A binder at this site on the acyl carrier protein of an unclassified alphaproteobacterium faces two kinds of chemistry side by side: exposed nonpolar groups on the helices, and acidic side chains that are costly to take out of water. All structures and binding outcomes described here are computed predictions, not measurements.

Target sequence: MKSNPSESEILDWCMGYLARTFKTPVDRIRPHAKFARLGMDSAASVFFLMELEEWLGVELPTEIVFAYPTPAELARHVAERHMSESSAKGPVG

Starting minibinder, 94 residues: SIKITPEELKEFVKEINEFFDELEKMGIYDEEELVNLLKESTKLFDKAMDLLDLIEEPTEELRKLKYEAKIEFMERFRNILKKIRKYEREQANQ

Here is the predicted structure of the unmutated complex.
């Protein structure tokens, strides 16, 4: 479980997951290319989202992989969502 | 070219929900067995969605229904897997 990862840490995780899952060198995966170009079907998208949730320790809406359909867009959104939740819960309050 | 009505797509979604209702009633606790079943059903579902992409000039209504069908399928897929993984995690922590 990763508590409060940065956008770049989330992106690195996503890229590493995709590289392992599709047996593709990470430098061949374009952060701004859509997941579908890797052959990511609906089942693979579900598994990806569930592993990402497990790593983050939070639940994510299913539609997030369609709303943010590239590793870069997804990582940015997740980082913003995670930071927002940390601030609302945060030690300052 | 292939034509499908919004009503036909809604009927397809109803059949998919019945499939998931039956899976939940079966009480499958073997994740490998469940995952194999879900992967096969996903191939059929995704193929059906790909065929809808061959429709020339789809209406906005049909585009919206297709998107909602895909979200609903993935929600049901995800929910049943979450149940089995939570069960397995709790077993491992005993």
């Amino acid at each position: 479980m990763k508590s409060n990862p940065s956008e770049s840490e989330i992106l690195d995780w996503c890229m590493g997951y995709l590289a392992r899952t599709f047996k593709t060198p990470v430098d061949r995966i374009r952060p701004h290319a859509k997941f579908a170009r890797l052959g990511m079907d609906s089942a693979a998208s579900v598994f990806f989202l569930m592993e990402l949730e497990e790593w983050l320790g939070v639940e994510l809406p299913t539609e997030i992989v369609f709303a943010y359909p590239t590793p870069a867009e997804l990582a940015r959104h997740v980082a913003e969502r995670h930071m927002s939740e940390s601030s609302a819960k945060g030690p300052v309050g | 070219s292939i034509k499908i009505t919004p009503e036909e797509l809604k009927e397809f979604v109803k059949e998919i929900n019945e499939f998931f209702d039956e899976l939940e009633k079966m009480g499958i606790y073997d994740e490998e067995e469940l995952v194999n079943l879900l992967k096969e059903s996903t191939k059929l579902f995704d193929k059906a969605m790909d065929l809808l992409d061959l429709i020339e000039e789809p209406t906005e209504e049909l585009r919206k229904l297709k998107y909602e069908a895909k979200i609903e399928f993935m929600e049901r897929f995800r929910n049943i897997l979450k149940k089995i993984r939570k069960y397995e995690r709790e077993q491992a922590n005993q």

The binder lays helix 3 across target V46, F47, M50 and F66, with helix 2 alongside near target S42 and A43. Each variant is compared with the parent sequence, the best design up to that point. All changes are in the binder, and target residues are marked as such.

When R to K at position 89 is introduced into the parent sequence, predicted binding is essentially unchanged. Lysine keeps the charge but loses the salt bridge to target E54, which suggests that this pairing contributes little.

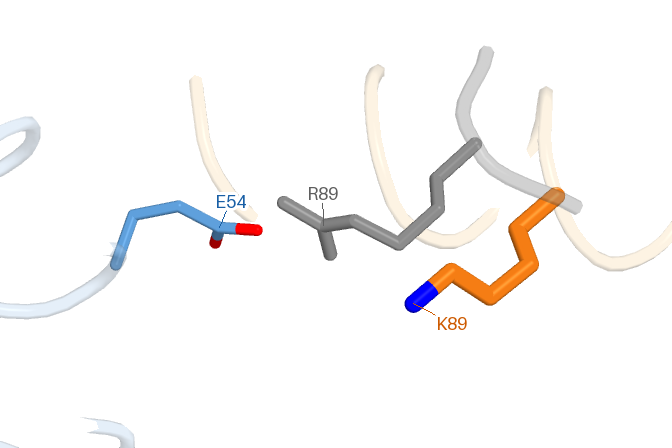
R to K at position 89 near target E54, with the old side chain gray, the new one orange and the target's residues blue. Only one of the repeated predictions is pictured each time, with dashes for its possible hydrogen bonds; a bond that most other predictions lack is treated as absent in the text.

F to I at position 77 leaves the binder's modelled hold as it was. The ring touches target A43, V46 and F47, whereas isoleucine reaches only V46, so the ring's wider coverage appears dispensable.

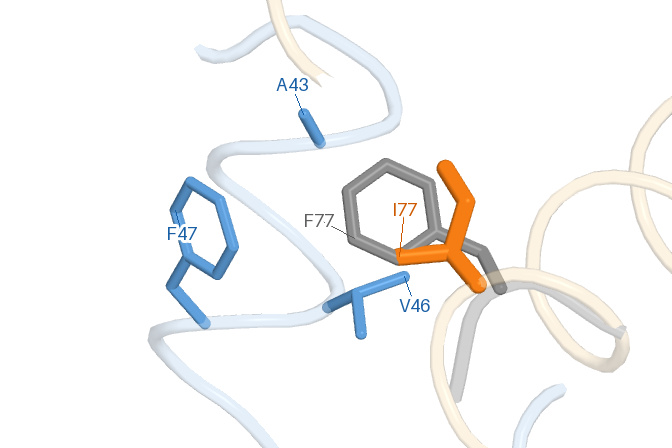
F to I at position 77, with target A43, V46 and F47.

With L to Y at position 81, the computed complex seems just as tightly bound. Both side chains rest against target F47 and M50, and the larger ring brings no evident advantage.

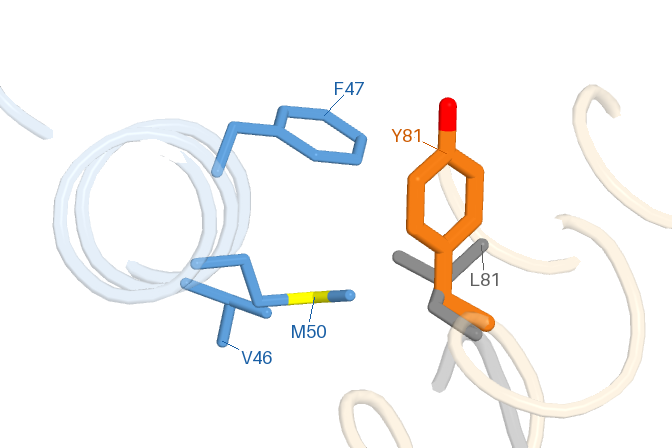
L to Y at position 81, with target V46, F47 and M50.

When D to L at position 46, K to A at position 70 and L to P at position 81 are introduced, predicted binding is greatly weakened. In the parent, D46 hydrogen-bonds to target S42, K70 touches target F66, and L81 meets target F47 and M50. The variant cannot be placed reliably on the target. Proline may disrupt helix 3, and leucine cannot make the aspartate's hydrogen bonds, but neither effect is isolated.

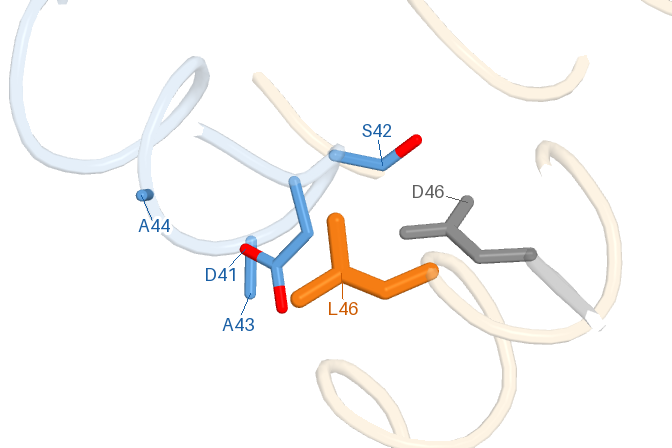
D to L at position 46, overlaid on the parent's pose, with target D41, S42 and A43.

V to M at position 35, T to E at position 42 and R to I at position 78 leave the predicted hold much looser. R78 forms a salt bridge with target E53 and hydrogen bonds with target T62 and the target L60 backbone, all of which isoleucine forfeits. M35 loses contact with target F47, and E42 brings a negative charge near target D41, a plausible source of repulsion.

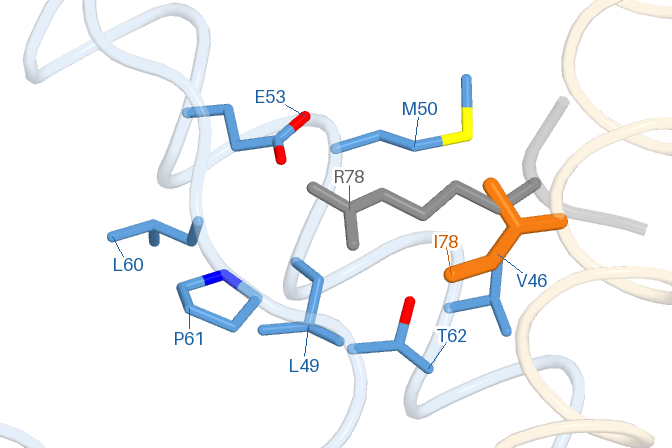
R to I at position 78, with target V46, E53, L60 and T62.

With R to N at position 85, the modelled complex seems as tightly bound as the parent's. Asparagine loses the salt bridge to target E51 and only grazes target M50, implying that neither contact is critical.

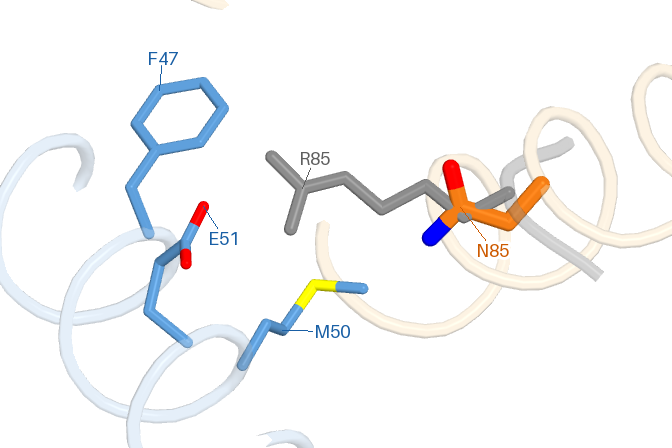
R to N at position 85, with target F47, M50 and E51.

When I to S at position 71, M to W at position 74 and F to W at position 77 are introduced, predicted binding is weakened. Serine largely gives up packing against target E63 and F66. W74 gains target A43 but loses target S45 and T62, and W77 loses target F47. Either the added bulk or the smaller residue at 71 could be responsible.

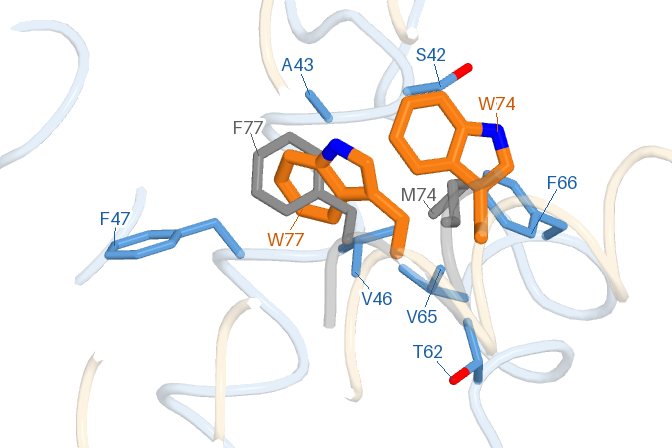
M to W at position 74 and F to W at position 77, with target S42, V46, F47 and F66.

K to Y at position 70, R to L at position 78 and R to Y at position 89 leave the computed hold as it was. Y70 still touches target F66, while Y89 loses target E54. Leucine keeps contact with target V46 and M50 without the arginine's polar bonds, suggesting that nonpolar packing can suffice in this combination.

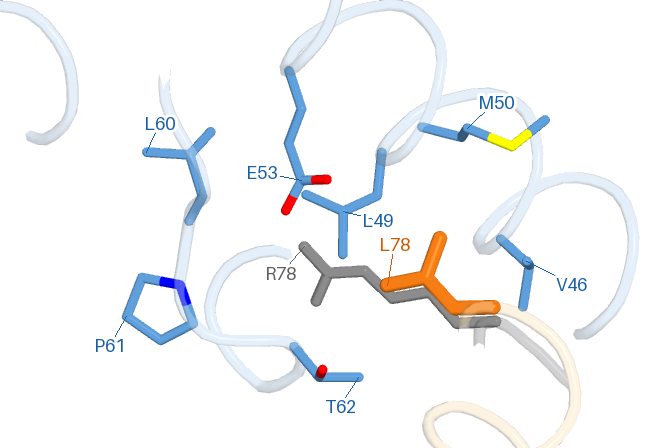
R to L at position 78, with target V46, L49, M50 and E53.

With K to N at position 70, I to Q at position 71 and R to Y at position 78, the predicted complex seems more loosely bound. Q71 hydrogen-bonds to target E63 and Y78 to target E53, but positions 70 and 71 both lose target F66. Uncovering that ring may cost more than the new bonds return.

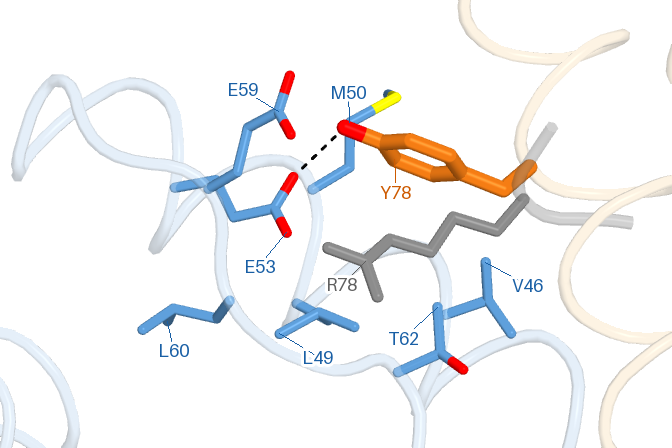
R to Y at position 78, with target V46, M50 and E53.

When K to F at position 39 is introduced, modelled binding is essentially unchanged. Phenylalanine keeps target F47 and adds target A43, a gain perhaps offset as V35 loses target F47 and T42 loses target S42.

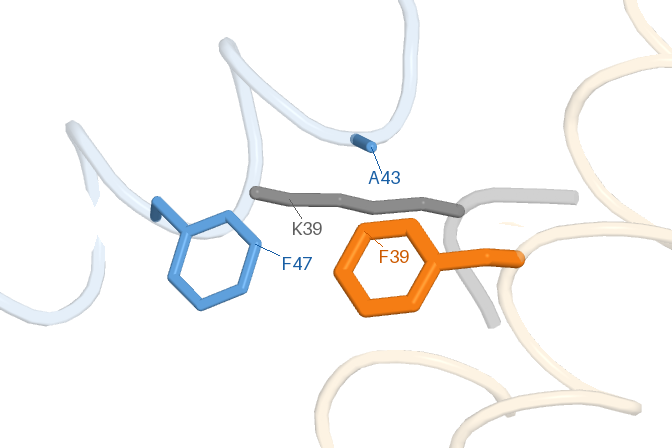
K to F at position 39, with target A43 and F47.

M to I at position 74, R to S at position 78 and R to N at position 89 leave the predicted hold looser. I74 retains most of methionine's contacts, and N89 loses the apparently dispensable bridge to target E54. Serine is the likeliest cause, since it merely brushes target V46 and replaces neither the packing nor the polar bonds of R78.

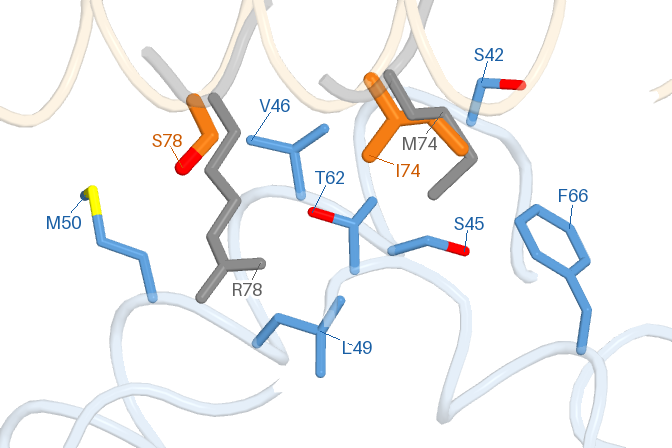
M to I at position 74 and R to S at position 78, with target V46, M50, T62 and F66.

With F to Y at position 77, R to H at position 78 and L to F at position 81, the computed complex seems more loosely bound. Histidine hydrogen-bonds to target E53 and T62 but lacks the salt bridge and the contact with target V46. F81 keeps leucine's partners, while V35, K39 and Y77 all lose target F47. The neighboring rings may fit poorly together.

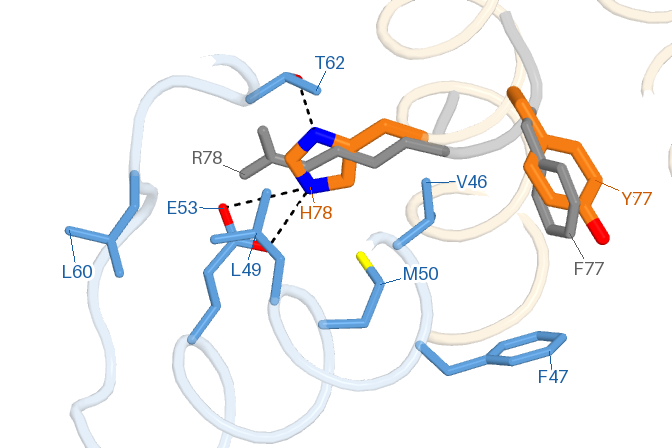
R to H at position 78 and F to Y at position 77, with target V46, F47, E53 and T62.

When K to Q at position 82 is introduced, predicted binding stays about the same. Glutamine skims target M50 and loses the salt bridge to target E53, perhaps cheaply because R78 also pairs with that glutamate.

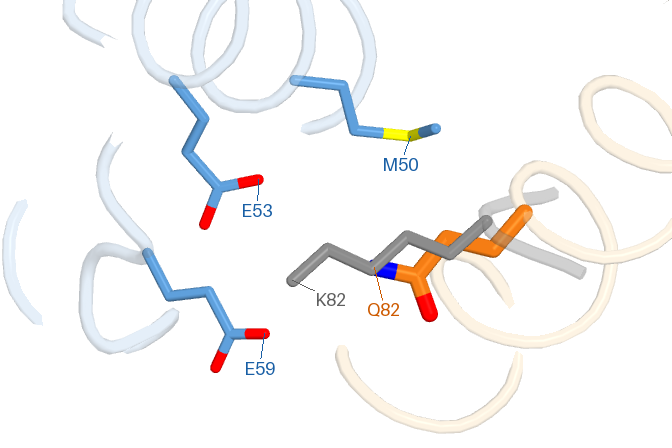
K to Q at position 82, with target M50, E53 and E59.

R to A at position 85 leaves the modelled hold unaltered. Alanine gives up both target M50 and E51, reinforcing the impression from asparagine that this position carries little load.

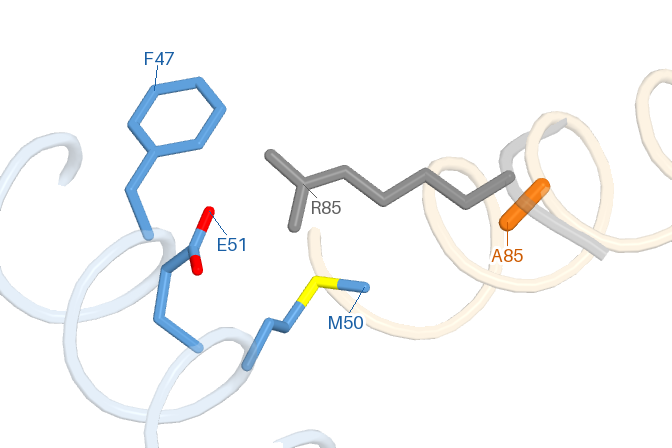
R to A at position 85, with target F47, M50 and E51.

With V to Y at position 35, the predicted complex seems just as tightly bound. Tyrosine touches target F47 as valine does, and its extra surface finds no new partner.

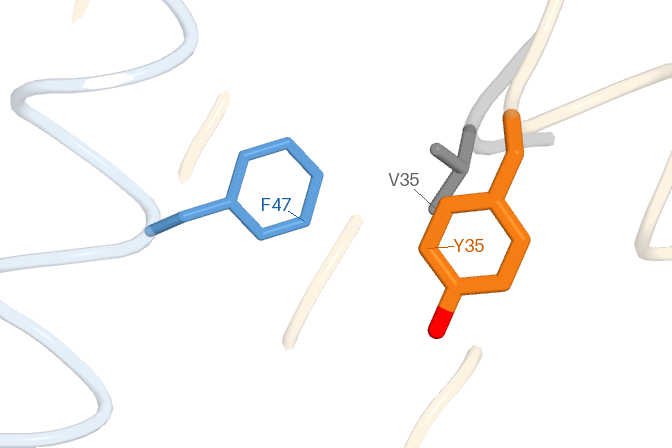
V to Y at position 35, with target F47.

When K to I at position 82 is introduced, computed binding is essentially unchanged. Like glutamine, isoleucine trades the bridge to target E53 for a marginal contact with target M50, so charge here appears optional.

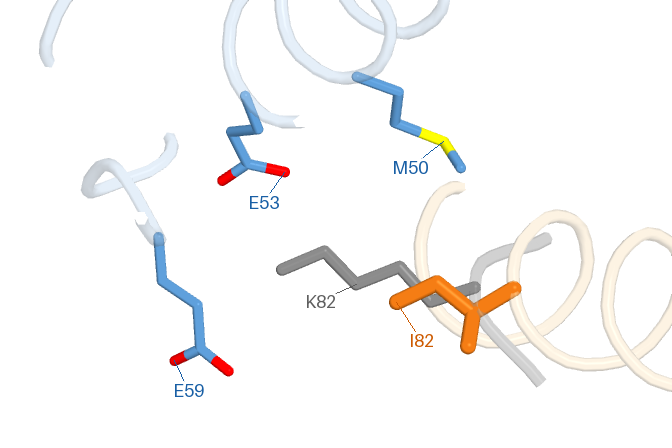
K to I at position 82, with target M50, E53 and E59.

M to L at position 74, R to I at position 78 and R to A at position 85 leave the predicted hold as it was. The binder shifts, with L74 against target T62, E63 and F66 and I78 against target V46. New contacts from F45 and F77 to target S42, and from L81 to target A43, may compensate for the lost salt bridges. Isoleucine at 78 is thus tolerated here, which casts suspicion on its earlier companions, particularly E42.

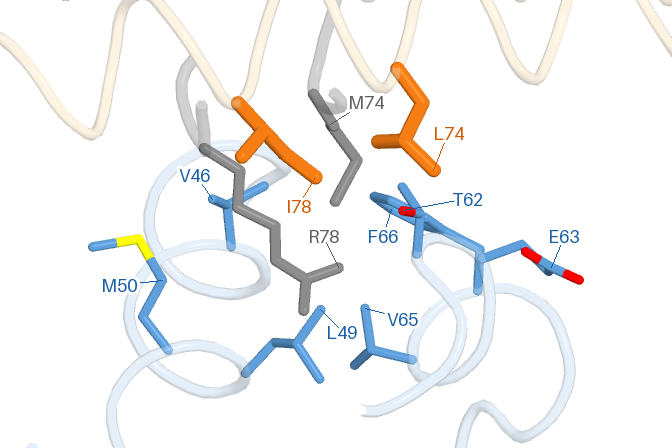
M to L at position 74 and R to I at position 78, with target V46, T62, E63 and F66.

With M to V at position 74, the modelled complex seems more tightly bound. Valine keeps methionine's partners, target S42, S45, V46, T62 and F66, while I71 gains target T62 and F73 gains target S42. The compact side chain may let helix 3 settle closer. This variant replaces the starting design as the parent sequence.

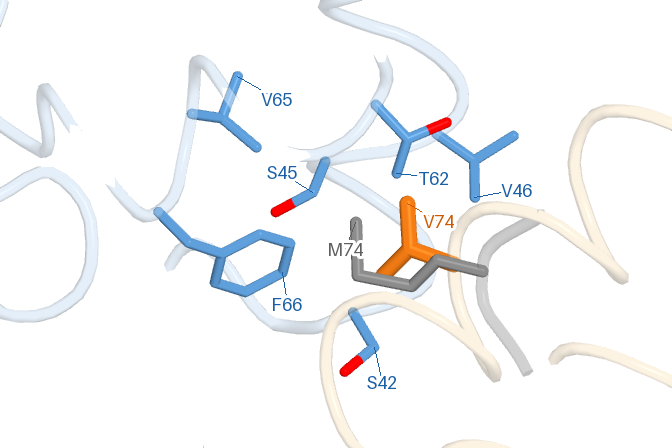
M to V at position 74, with target S42, S45, V46, T62 and F66.

When K to M at position 70, F to Y at position 77 and L to A at position 81 are introduced into this parent, predicted binding is improved. M70 covers target F66 without lysine's charge. Alanine keeps target M50 but releases target F47, which Y77 reaches and F77 in this parent does not. E75 gains a hydrogen bond to target T62, and R85 gains salt bridges to target E51 and E54. A small residue at 81 may make room for Y77, which misses target F47 when paired with F81, though no change is isolated. All three are carried forward.

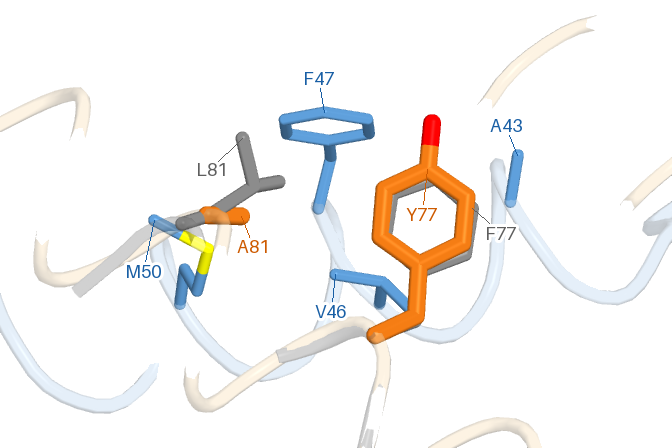
F to Y at position 77 and L to A at position 81, with target A43, V46, F47 and M50.

The best design combines M70, V74, Y77 and A81 and is predicted to bind far better than the start: SIKITPEELKEFVKEINEFFDELEKMGIYDEEELVNLLKESTKLFDKAMDLLDLIEEPTEELRKLKYEAMIEFVERYRNIAKKIRKYEREQANQ

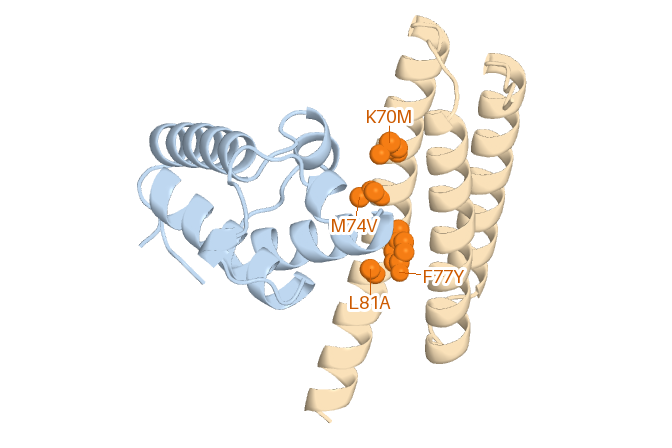
The final complex, with the target pale blue, the binder pale orange and side chains that differ from the start as orange spheres.

The predictions favor a binder whose helix 3 fits closely over the target's nonpolar patch. The clearest preference is for compact valine at position 74, between target S42, V46 and F66. Combined changes support nonpolar side chains at 70 and 71 against target F66, and an aromatic residue at 77 beside a small one at 81 over target F47 and M50. At 78, arginine supplies both packing and polar bonds, although leucine or isoleucine serves in some combinations. The best design also keeps the hydrogen bonds from D46 to target S42.

The salt bridges from 82, 85 and 89 are individually dispensable in these predictions, and aromatic residues at 35 or 39 bring no gain. The features to avoid, each seen only alongside other changes, are proline within helix 3, an added negative charge near target D41, polar replacements at 71 that uncover target F66, paired tryptophans at 74 and 77, and serine, histidine or tyrosine at 78.